The target was a RidA family protein from Pseudomonadota.

Target sequence: MSSIVFHRAPSAAPPPPSARYSHAVEAGGWLYVTGQLPVDPDAPDHPLPEGIEAQAQLCFRNLERIVEHAGFALSNTVFVRIYLREFDADYTDFNRVYDRYFDDAARLPARTTIGVAQLGRNARVEIDAVLHAVR

Starting minibinder sequence: MTLAEKAAEARARATAEGERVARERYPGPSEARVSPYTYPHGGRNYLRLLYYFRAEGRTRLLLMPRVDLD

In silico complex, binder last:
């Protein structure tokens, strides 16, 4: 029997009260993870860090906490999307962080990276992901 | 002490604690880096430090407890 699981991960940053979405949705071994802002999960109303490196690390930590809550790992990522508010300024430094999380050349996810006019909380980066695991 | 001096001291302590925790929890942590940030909230100033390193073939991140600088 196939079911759809709408994951709420209380250890991850909560969505704003007006936002109507799940942290992740799982179906048939696939996991679709909502875009993660670089929000401190222990103090979500506190300001974001100023630099792209700290922001990217927080985004990946927030992603990792959500996927682990759902029984997956970041190594299960098959597609990742990167949204950069300051593309030209941050692309290289963002990739240094990214490369530490996806460092197995045989298992690199598909990826889209784009510059955007604005992100929530005036973040420099947001990341979403699709994962797959044989369960 | 100035805010900058308080932040520098808090950063140093959090960095040392991150190293201690990393060595306690993981075999052979290496390539440690830190990303500290200071910020105002609710009329007070805080520091938070991200301590990240390589262990067990992966990047690991410790989000160190925030420090009230005031």
């Amino acid at each position: 029997m196939s079911s759809i699981v709408f994951h709420r991960a209380p250890s991850a940053a909560p969505p704003p009260p007006s936002a109507r979405y799940s942290h992740a949705v799982e179906a048939g071994g696939w996991l679709y993870v909502t875009g993660q802002l670089p929000v401190d999960p222990d103090a979500p109303d506190h300001p974001l860090p100023e630099g792209i490196e700290a922001q990217a690390q927080l985004c990946f930590r927030n992603l990792e906490r959500i996927v682990e809550h759902a029984g997956f790992a970041l190594s299960n990522t098959v597609f990742v999307r990167i949204y950069l508010r300051e593309f030209d300024a941050d692309y290289t430094d963002f990739n240094r962080v990214y490369d530490r999380y996806f460092d197995d050349a045989a298992r690199l996810p598909a990826r889209t990276t784009i510059g955007v006019a604005q992100l929530g909380r005036n973040a420099r980066v947001e990341i979403d992901a699709v994962l797959h695991a044989v369960r | 002490m100035t805010l900058a001096e308080k932040a520098a001291e808090a950063r140093a302590r959090a960095t040392a604690e991150g190293e201690r925790v990393a060595r306690e929890r993981y075999p052979g942590p290496s390539e440690a880096r830190v990303s500290p940030y200071t910020y105002p909230h609710g009329g007070r100033n805080y520091l938070r430090l991200l301590y990240y390193f390589r262990a067990e073939g992966r990047t690991r991140l410790l989000l160190m407890p925030r420090v009230d600088l005031d």

All structures and effects on binding described here were computed predictions, not measurements.

## Design 1: His41 to Tyr

The change was His41 to Tyr, in the binder's first strand, where histidine lay against the target's loop residues Asp45 and His46. The predicted hold on the target became tighter, and this design became the running best. Tyrosine kept the same partners, so the gain may have come from a larger ring covering them more fully.

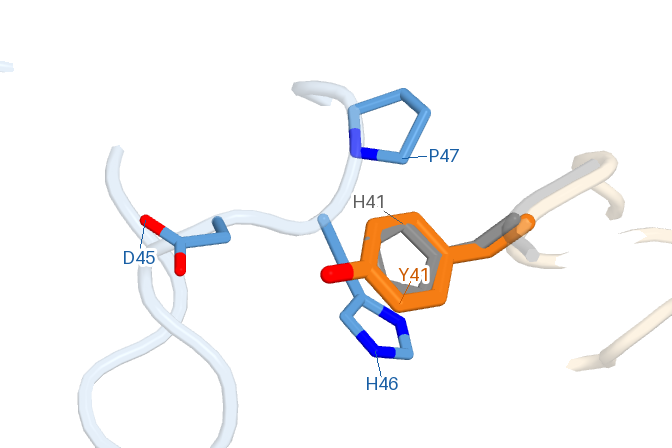
His41 to Tyr, with the old side chain in gray, the new one in orange, and target Asp45, His46 and Pro47 in blue. Throughout, dashed lines are the polar contacts of just the one model drawn; the discussion ignores those that don't recur across predictions.

## Design 2: Thr59 to Leu

Binder Thr59, in the third strand, hydrogen-bonded to the backbone of target Arg100 and rested against target Tyr101. Against the running best, Thr59 to Leu likely lost on predicted binding and was dropped. The variant could not be placed on the target with confidence. Leucine is bulkier and has no hydroxyl, so it probably suited this close approach to the target's backbone poorly.

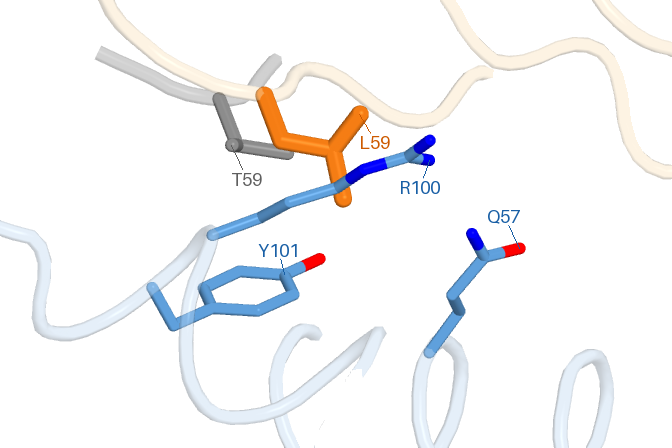
Thr59 to Leu, with target Gln57, Arg100 and Tyr101.

## Design 3: Tyr39 to Met

In the binder's first strand, Tyr39 hydrogen-bonded to target His46 and covered both that residue and Pro47. Predicted affinity for the Tyr39 to Met variant went down sharply, so tyrosine stayed. No reliable bound arrangement emerged. A flexible methionine presumably could replace neither the flat ring nor its hydrogen bond, though this change did not separate their contributions.

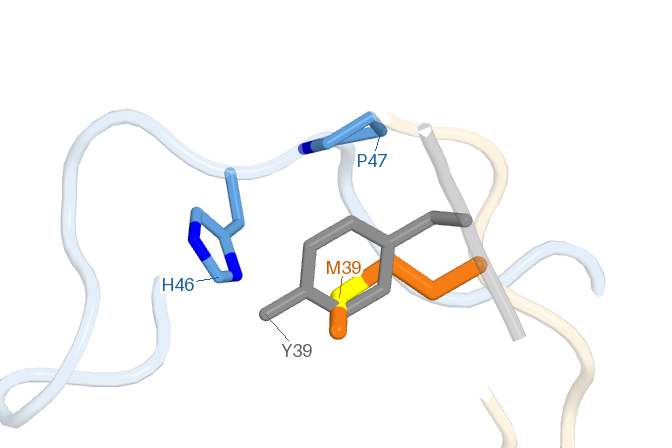
Tyr39 to Met, beside target His46 and Pro47.

## Design 4: Arg66 to Ile

The change was Arg66 to Ile, in a loop near the binder's C terminus, where arginine leaned on target His46. The modelled hold tightened, and Ile66 joined Tyr41 in the running best.

Isoleucine only grazed target Asp40 and Ala43. Elsewhere, binder Arg33 and Ser35 eased away from target Arg100 and Ala54, respectively. These contacts did not explain the gain; removing arginine may have mattered more than adding isoleucine.

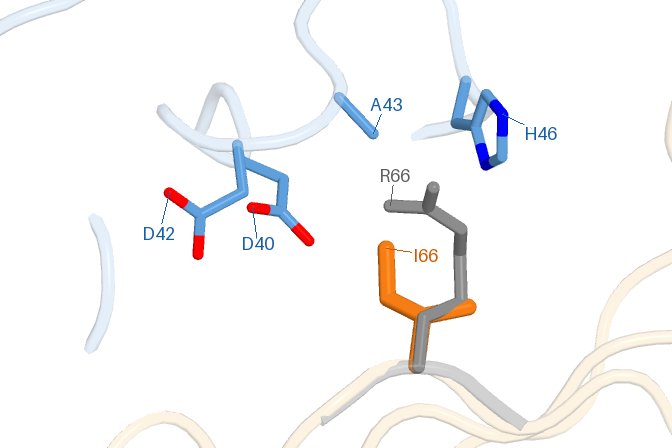
Arg66 to Ile, with target Asp40, Asp42, Ala43 and His46.

## Design 5: Arg58 to Gln

Binder Arg58, in the third strand, formed salt bridges with Glu64 and Glu68 on a target helix. Against the running best, Arg58 to Gln was predicted to lose heavily on binding and was set aside.

The binder shifted, leaving glutamine in faint contact with target Arg100 and Asp103. New contacts appeared, including binder Arg60 against target Tyr101, but binder Tyr37 left target Pro49, and the salt bridges from binder Glu31 to target Arg100 and binder Arg48 to target Asp42 broke. The positive charge had probably helped hold the binder in register.

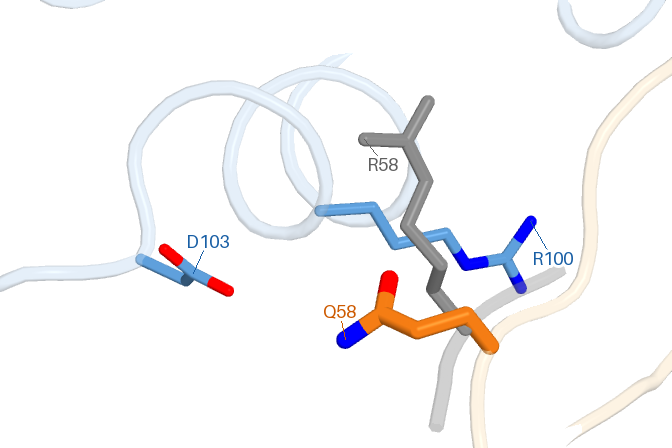
Arg58 to Gln, with the old binder laid onto the new pose and target Arg100 and Asp103 drawn.

## Design 6: Thr59 to Ile

Binder Thr59 still touched target Tyr101 and hydrogen-bonded to the backbone of target Arg100. Predicted affinity for the Thr59 to Ile variant fell steeply, and threonine was retained. The variant's placement was too uncertain to assign contacts. Isoleucine shares threonine's strand-favoring branched shape, so, taken with the leucine result, this suggested a need for the hydroxyl, the small size, or both.

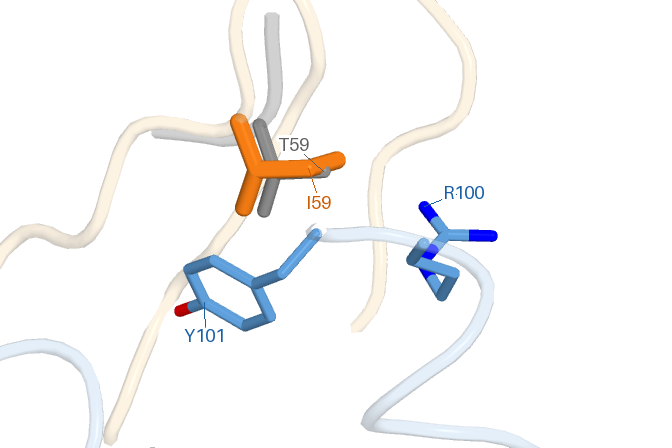
Thr59 to Ile, beside target Arg100 and Tyr101.

## Design 7: Ser35 to Tyr

The change was Ser35 to Tyr, at a first-strand binder position that only brushed target Ala54. The computed hold became looser, and serine stayed.

Tyrosine lay against target Glu53 and Gln57 and hydrogen-bonded to Glu53. However, binder Tyr52 lost its own bond to that glutamate, and binder Glu31 lost its salt bridge with target Arg100. The large ring seemed to make its contacts at its neighbors' expense.

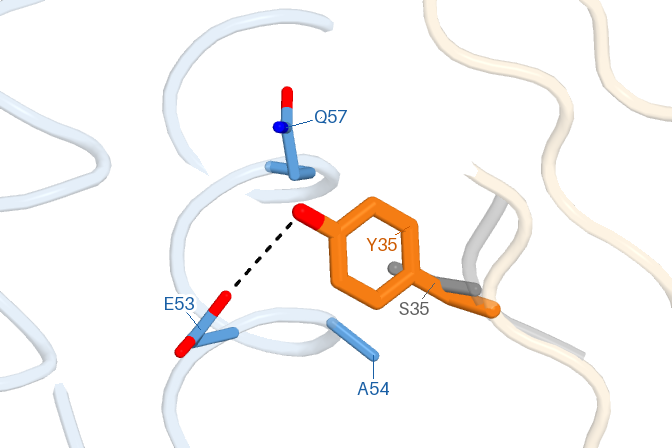
Ser35 to Tyr, with target Glu53, Ala54 and Gln57.

## Design 8: Leu63 to Val

Binder Leu63, in the third strand, nestled against target Pro41 and Leu58. Against the running best, Leu63 to Val likely lost on modelled binding and was not kept.

Valine only skimmed target Asp40, Leu58 and Arg65. Binder Tyr46 and Ile66 settled onto target His46, but the links from binder Arg48 to target Asp42 and binder Tyr52 to target Glu53 disappeared. Valine was probably too short to fill this nonpolar patch.

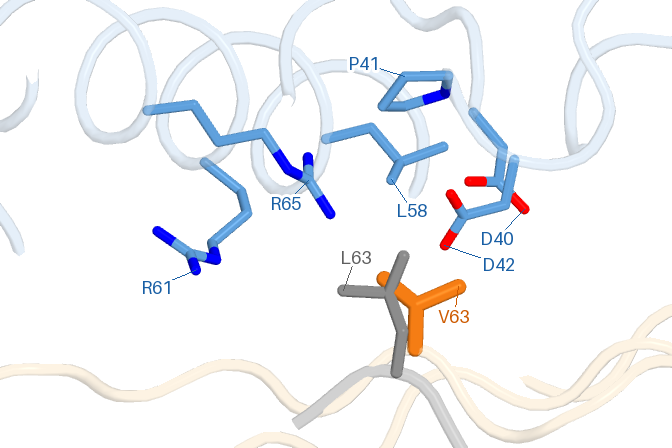
Leu63 to Val, with target Asp40, Pro41, Asp42, Leu58, Arg61 and Arg65.

## Design 9: Arg48 to Lys

From the binder's second strand, Arg48 formed salt bridges with the target's loop residues Asp40 and Asp42. Predicted affinity for the Arg48 to Lys variant went far down, so arginine remained.

Lysine paired with target Asp40 but not Asp42. Some packing was gained elsewhere, while binder Leu63 left target Pro41 and binder Tyr52 lost its bond to target Glu53. Charge alone seemed insufficient: arginine's broad guanidinium group can span neighboring carboxylates more readily than lysine's amine.

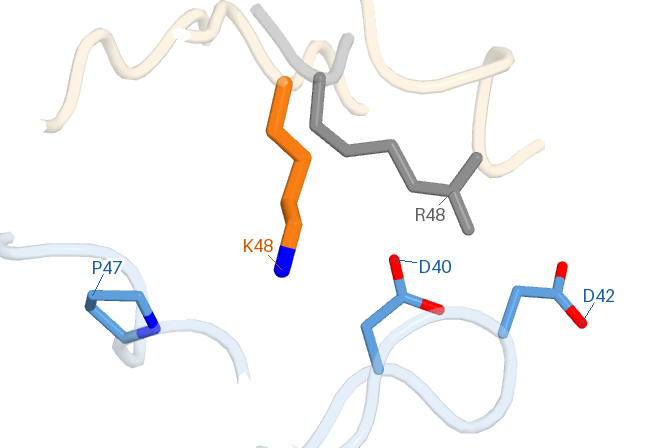
Arg48 to Lys, near target Asp40, Asp42 and Pro47.

## Design 10: Tyr52 to Glu

The change was Tyr52 to Glu, in the binder's second strand, where tyrosine hydrogen-bonded to target Glu53 and lay against target Gln57. The predicted hold became much tighter, and Glu52 was carried forward with Tyr41 and Ile66.

Glutamate hydrogen-bonded to target Gln57 and settled against target Arg100 in a salt bridge, displacing binder Glu31 as its partner. Binder Arg33, Tyr46 and Leu50 also gained packing against target Arg100, His46 and Gln57, respectively. The likely advantage was a carboxylate placed to engage the target's arginine and glutamine together.

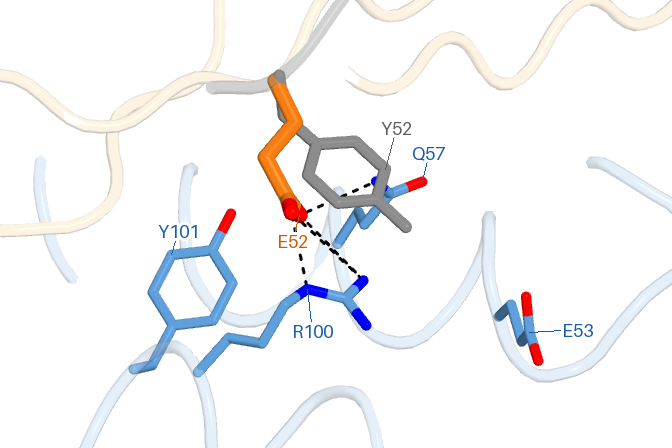
Tyr52 to Glu, with target Glu53, Gln57, Arg100 and Tyr101.

## Design 11: Arg33 to Trp

Binder Arg33, in the first strand, lay against target Arg100 despite their like charges. Against the running best, Arg33 to Trp was expected to lose on binding and was dropped. Tryptophan also touched target Arg100, and binder Arg48 gained packing against target Asp40. The contacts left the loss unexplained, but removing an apparent repulsion had not been enough to help.

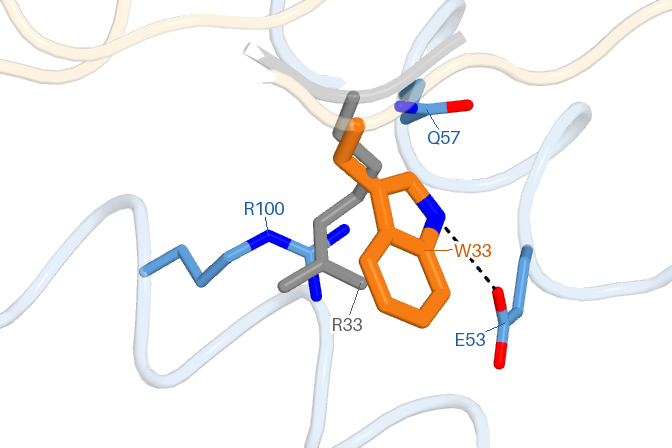
Arg33 to Trp, with target Glu53, Gln57 and Arg100.

## Design 12: Leu63 to Lys

Binder Leu63 still sat between target Pro41 in a loop and target Leu58 in a helix. Predicted affinity for the Leu63 to Lys variant dropped greatly, and leucine stayed. The modelled complex was too uncertain to interpret. Burying a charge against these nonpolar residues was probably costly; together with valine, lysine suggested that the site needed both reach and hydrophobicity.

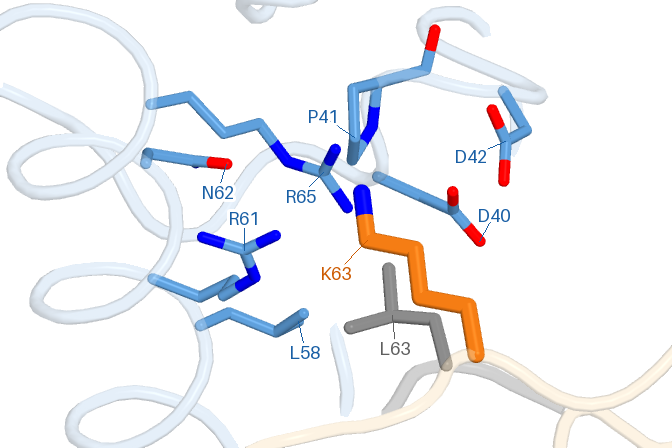
Leu63 to Lys, laid onto the earlier design's pose, with nearby target residues including Pro41, Leu58, Arg61 and Arg65.

## Design 13: Glu52 to Asp

The change was Glu52 to Asp, shortening the binder side chain that engaged target Gln57 and Arg100. The modelled hold loosened, so glutamate was kept.

Aspartate preserved the hydrogen bond and salt bridge but no longer packed against target Arg100. Binder Glu31 paired with that arginine again, while binder Tyr46 left target His46. Glutamate's extra methylene probably allowed a snugger fit with the same charge.

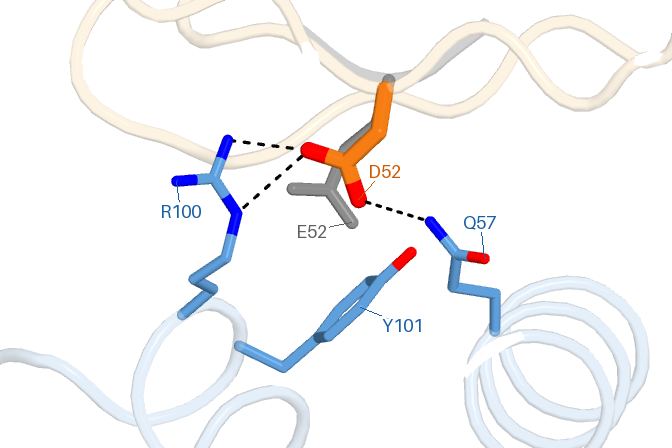
Glu52 to Asp, beside target Gln57, Arg100 and Tyr101.

## Design 14: Ile66 to Lys

The binder's loop residue Ile66 made only glancing contact with target Asp40, Ala43 and His46. Against the running best, Ile66 to Lys lost on predicted binding by a wide margin, and isoleucine remained.

Lysine rested against target Ala43 and His46. At target Arg61, binder Leu63 gained packing while binder Leu61 lost a backbone hydrogen bond. Both lysine and arginine fared worse than isoleucine, suggesting that a long, positive side chain was unsuitable here despite the target's nearby aspartates.

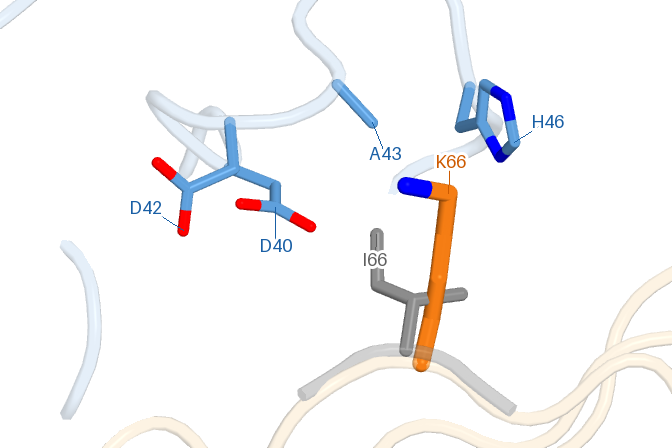
Ile66 to Lys, with target Asp40, Asp42, Ala43 and His46.

## Design 15: Glu52 to Ala

Binder Glu52 supplied a hydrogen bond to target Gln57 and a salt bridge to target Arg100. Predicted affinity for the Glu52 to Ala variant went down sharply, and the change was discarded.

Alanine scarcely reached either partner. Binder Leu50 also lost contact with target Gln57, and binder Leu61 lost its backbone bond to target Arg61. The milder loss with aspartate suggested that the carboxylate provided much of this position's value.

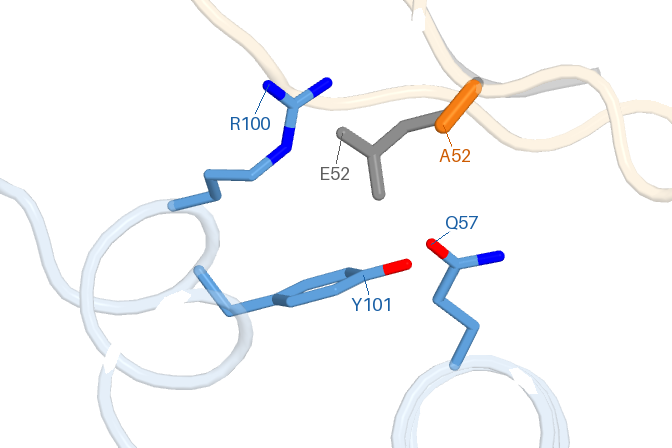
Glu52 to Ala, with target Gln57, Arg100 and Tyr101.

## Design 16: Pro40 to Phe

The change was Pro40 to Phe, in the binder's first strand, where proline hardly contacted target Pro47. The predicted hold was neither appreciably tighter nor looser, and the running best kept proline. Phenylalanine made the same marginal contact, so this side chain probably pointed away from the interface, where extra bulk added little.

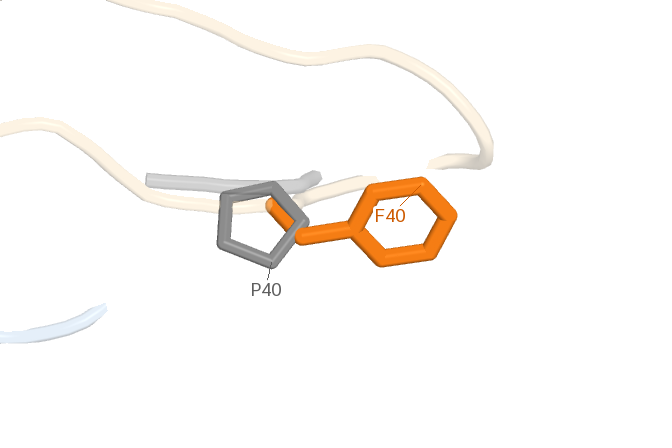
Pro40 to Phe, with no target residue close enough to be drawn.

## Design 17: Arg58 to His

Binder Arg58 remained paired with target Glu64 and Glu68. Against the running best, Arg58 to His likely lost on computed binding and was not carried forward. The salt bridges vanished, and histidine only brushed target Ser75. Shorter than arginine and mostly neutral, it presumably lacked the reach and charge for these glutamates, as glutamine had.

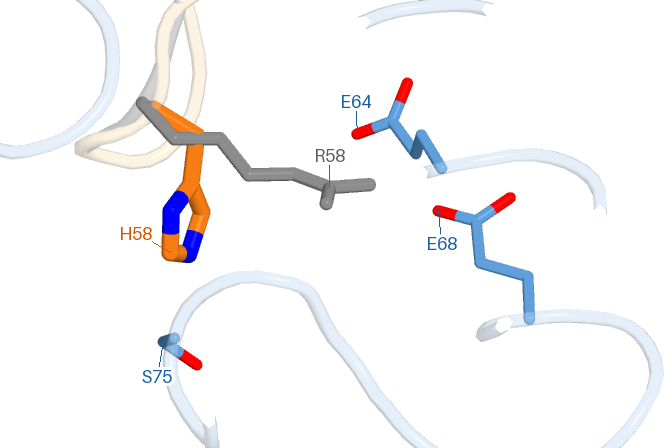
Arg58 to His, with target Glu64, Glu68 and Ser75.

## The best design and what the predictions favored

Design 10 was the best overall, combining His41 to Tyr, Arg66 to Ile and Tyr52 to Glu. Its interface was modelled with confidence, and its predicted binding was far better than that of the starting design.

Final sequence: MTLAEKAAEARARATAEGERVARERYPGPSEARVSPYTYPYGGRNYLRLLYEFRAEGRTRLLLMPIVDLD

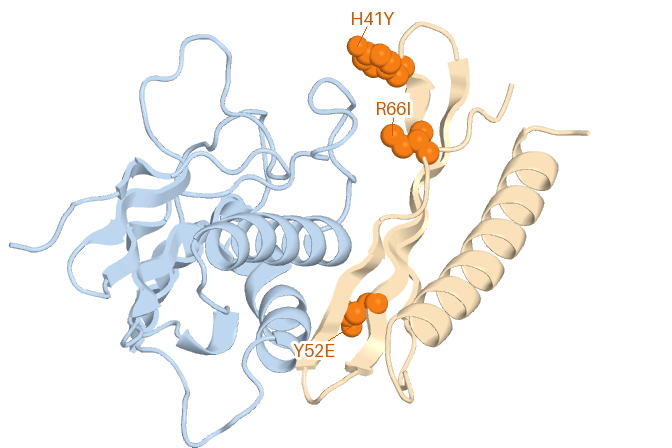
The whole final complex, with the target in pale blue, the binder in pale orange, and side chains that differ from the start as orange spheres.

The predictions favored a three-stranded binder face with charges matched to the target in both sign and reach. Binder Arg48 spanned target Asp40 and Asp42, binder Arg58 met target Glu64 and Glu68, and binder Glu52 engaged target Gln57 and Arg100. Binder Arg54 also paired with target Asp103, although it was never varied.

Around these charges, the favored binder had tyrosines at 39 and 41 over the target's His46 loop, a small hydroxyl-bearing threonine at 59 against the backbone of target Arg100, and leucine at 63 on target Pro41 and Leu58. At the binder's edges, Arg33, Ser35 and Ile66 were preferred to the alternatives tried, while a ring at 40 made little difference.

The predictions argued against neutralizing binder positions 52 or 58, removing the tyrosine at 39, placing larger nonpolar residues at 59, shortening 63, putting positive charge at 63 or 66, and adding bulky rings at 33 or 35. Even changes that kept the charge, lysine at 48 and aspartate at 52, weakened predicted binding.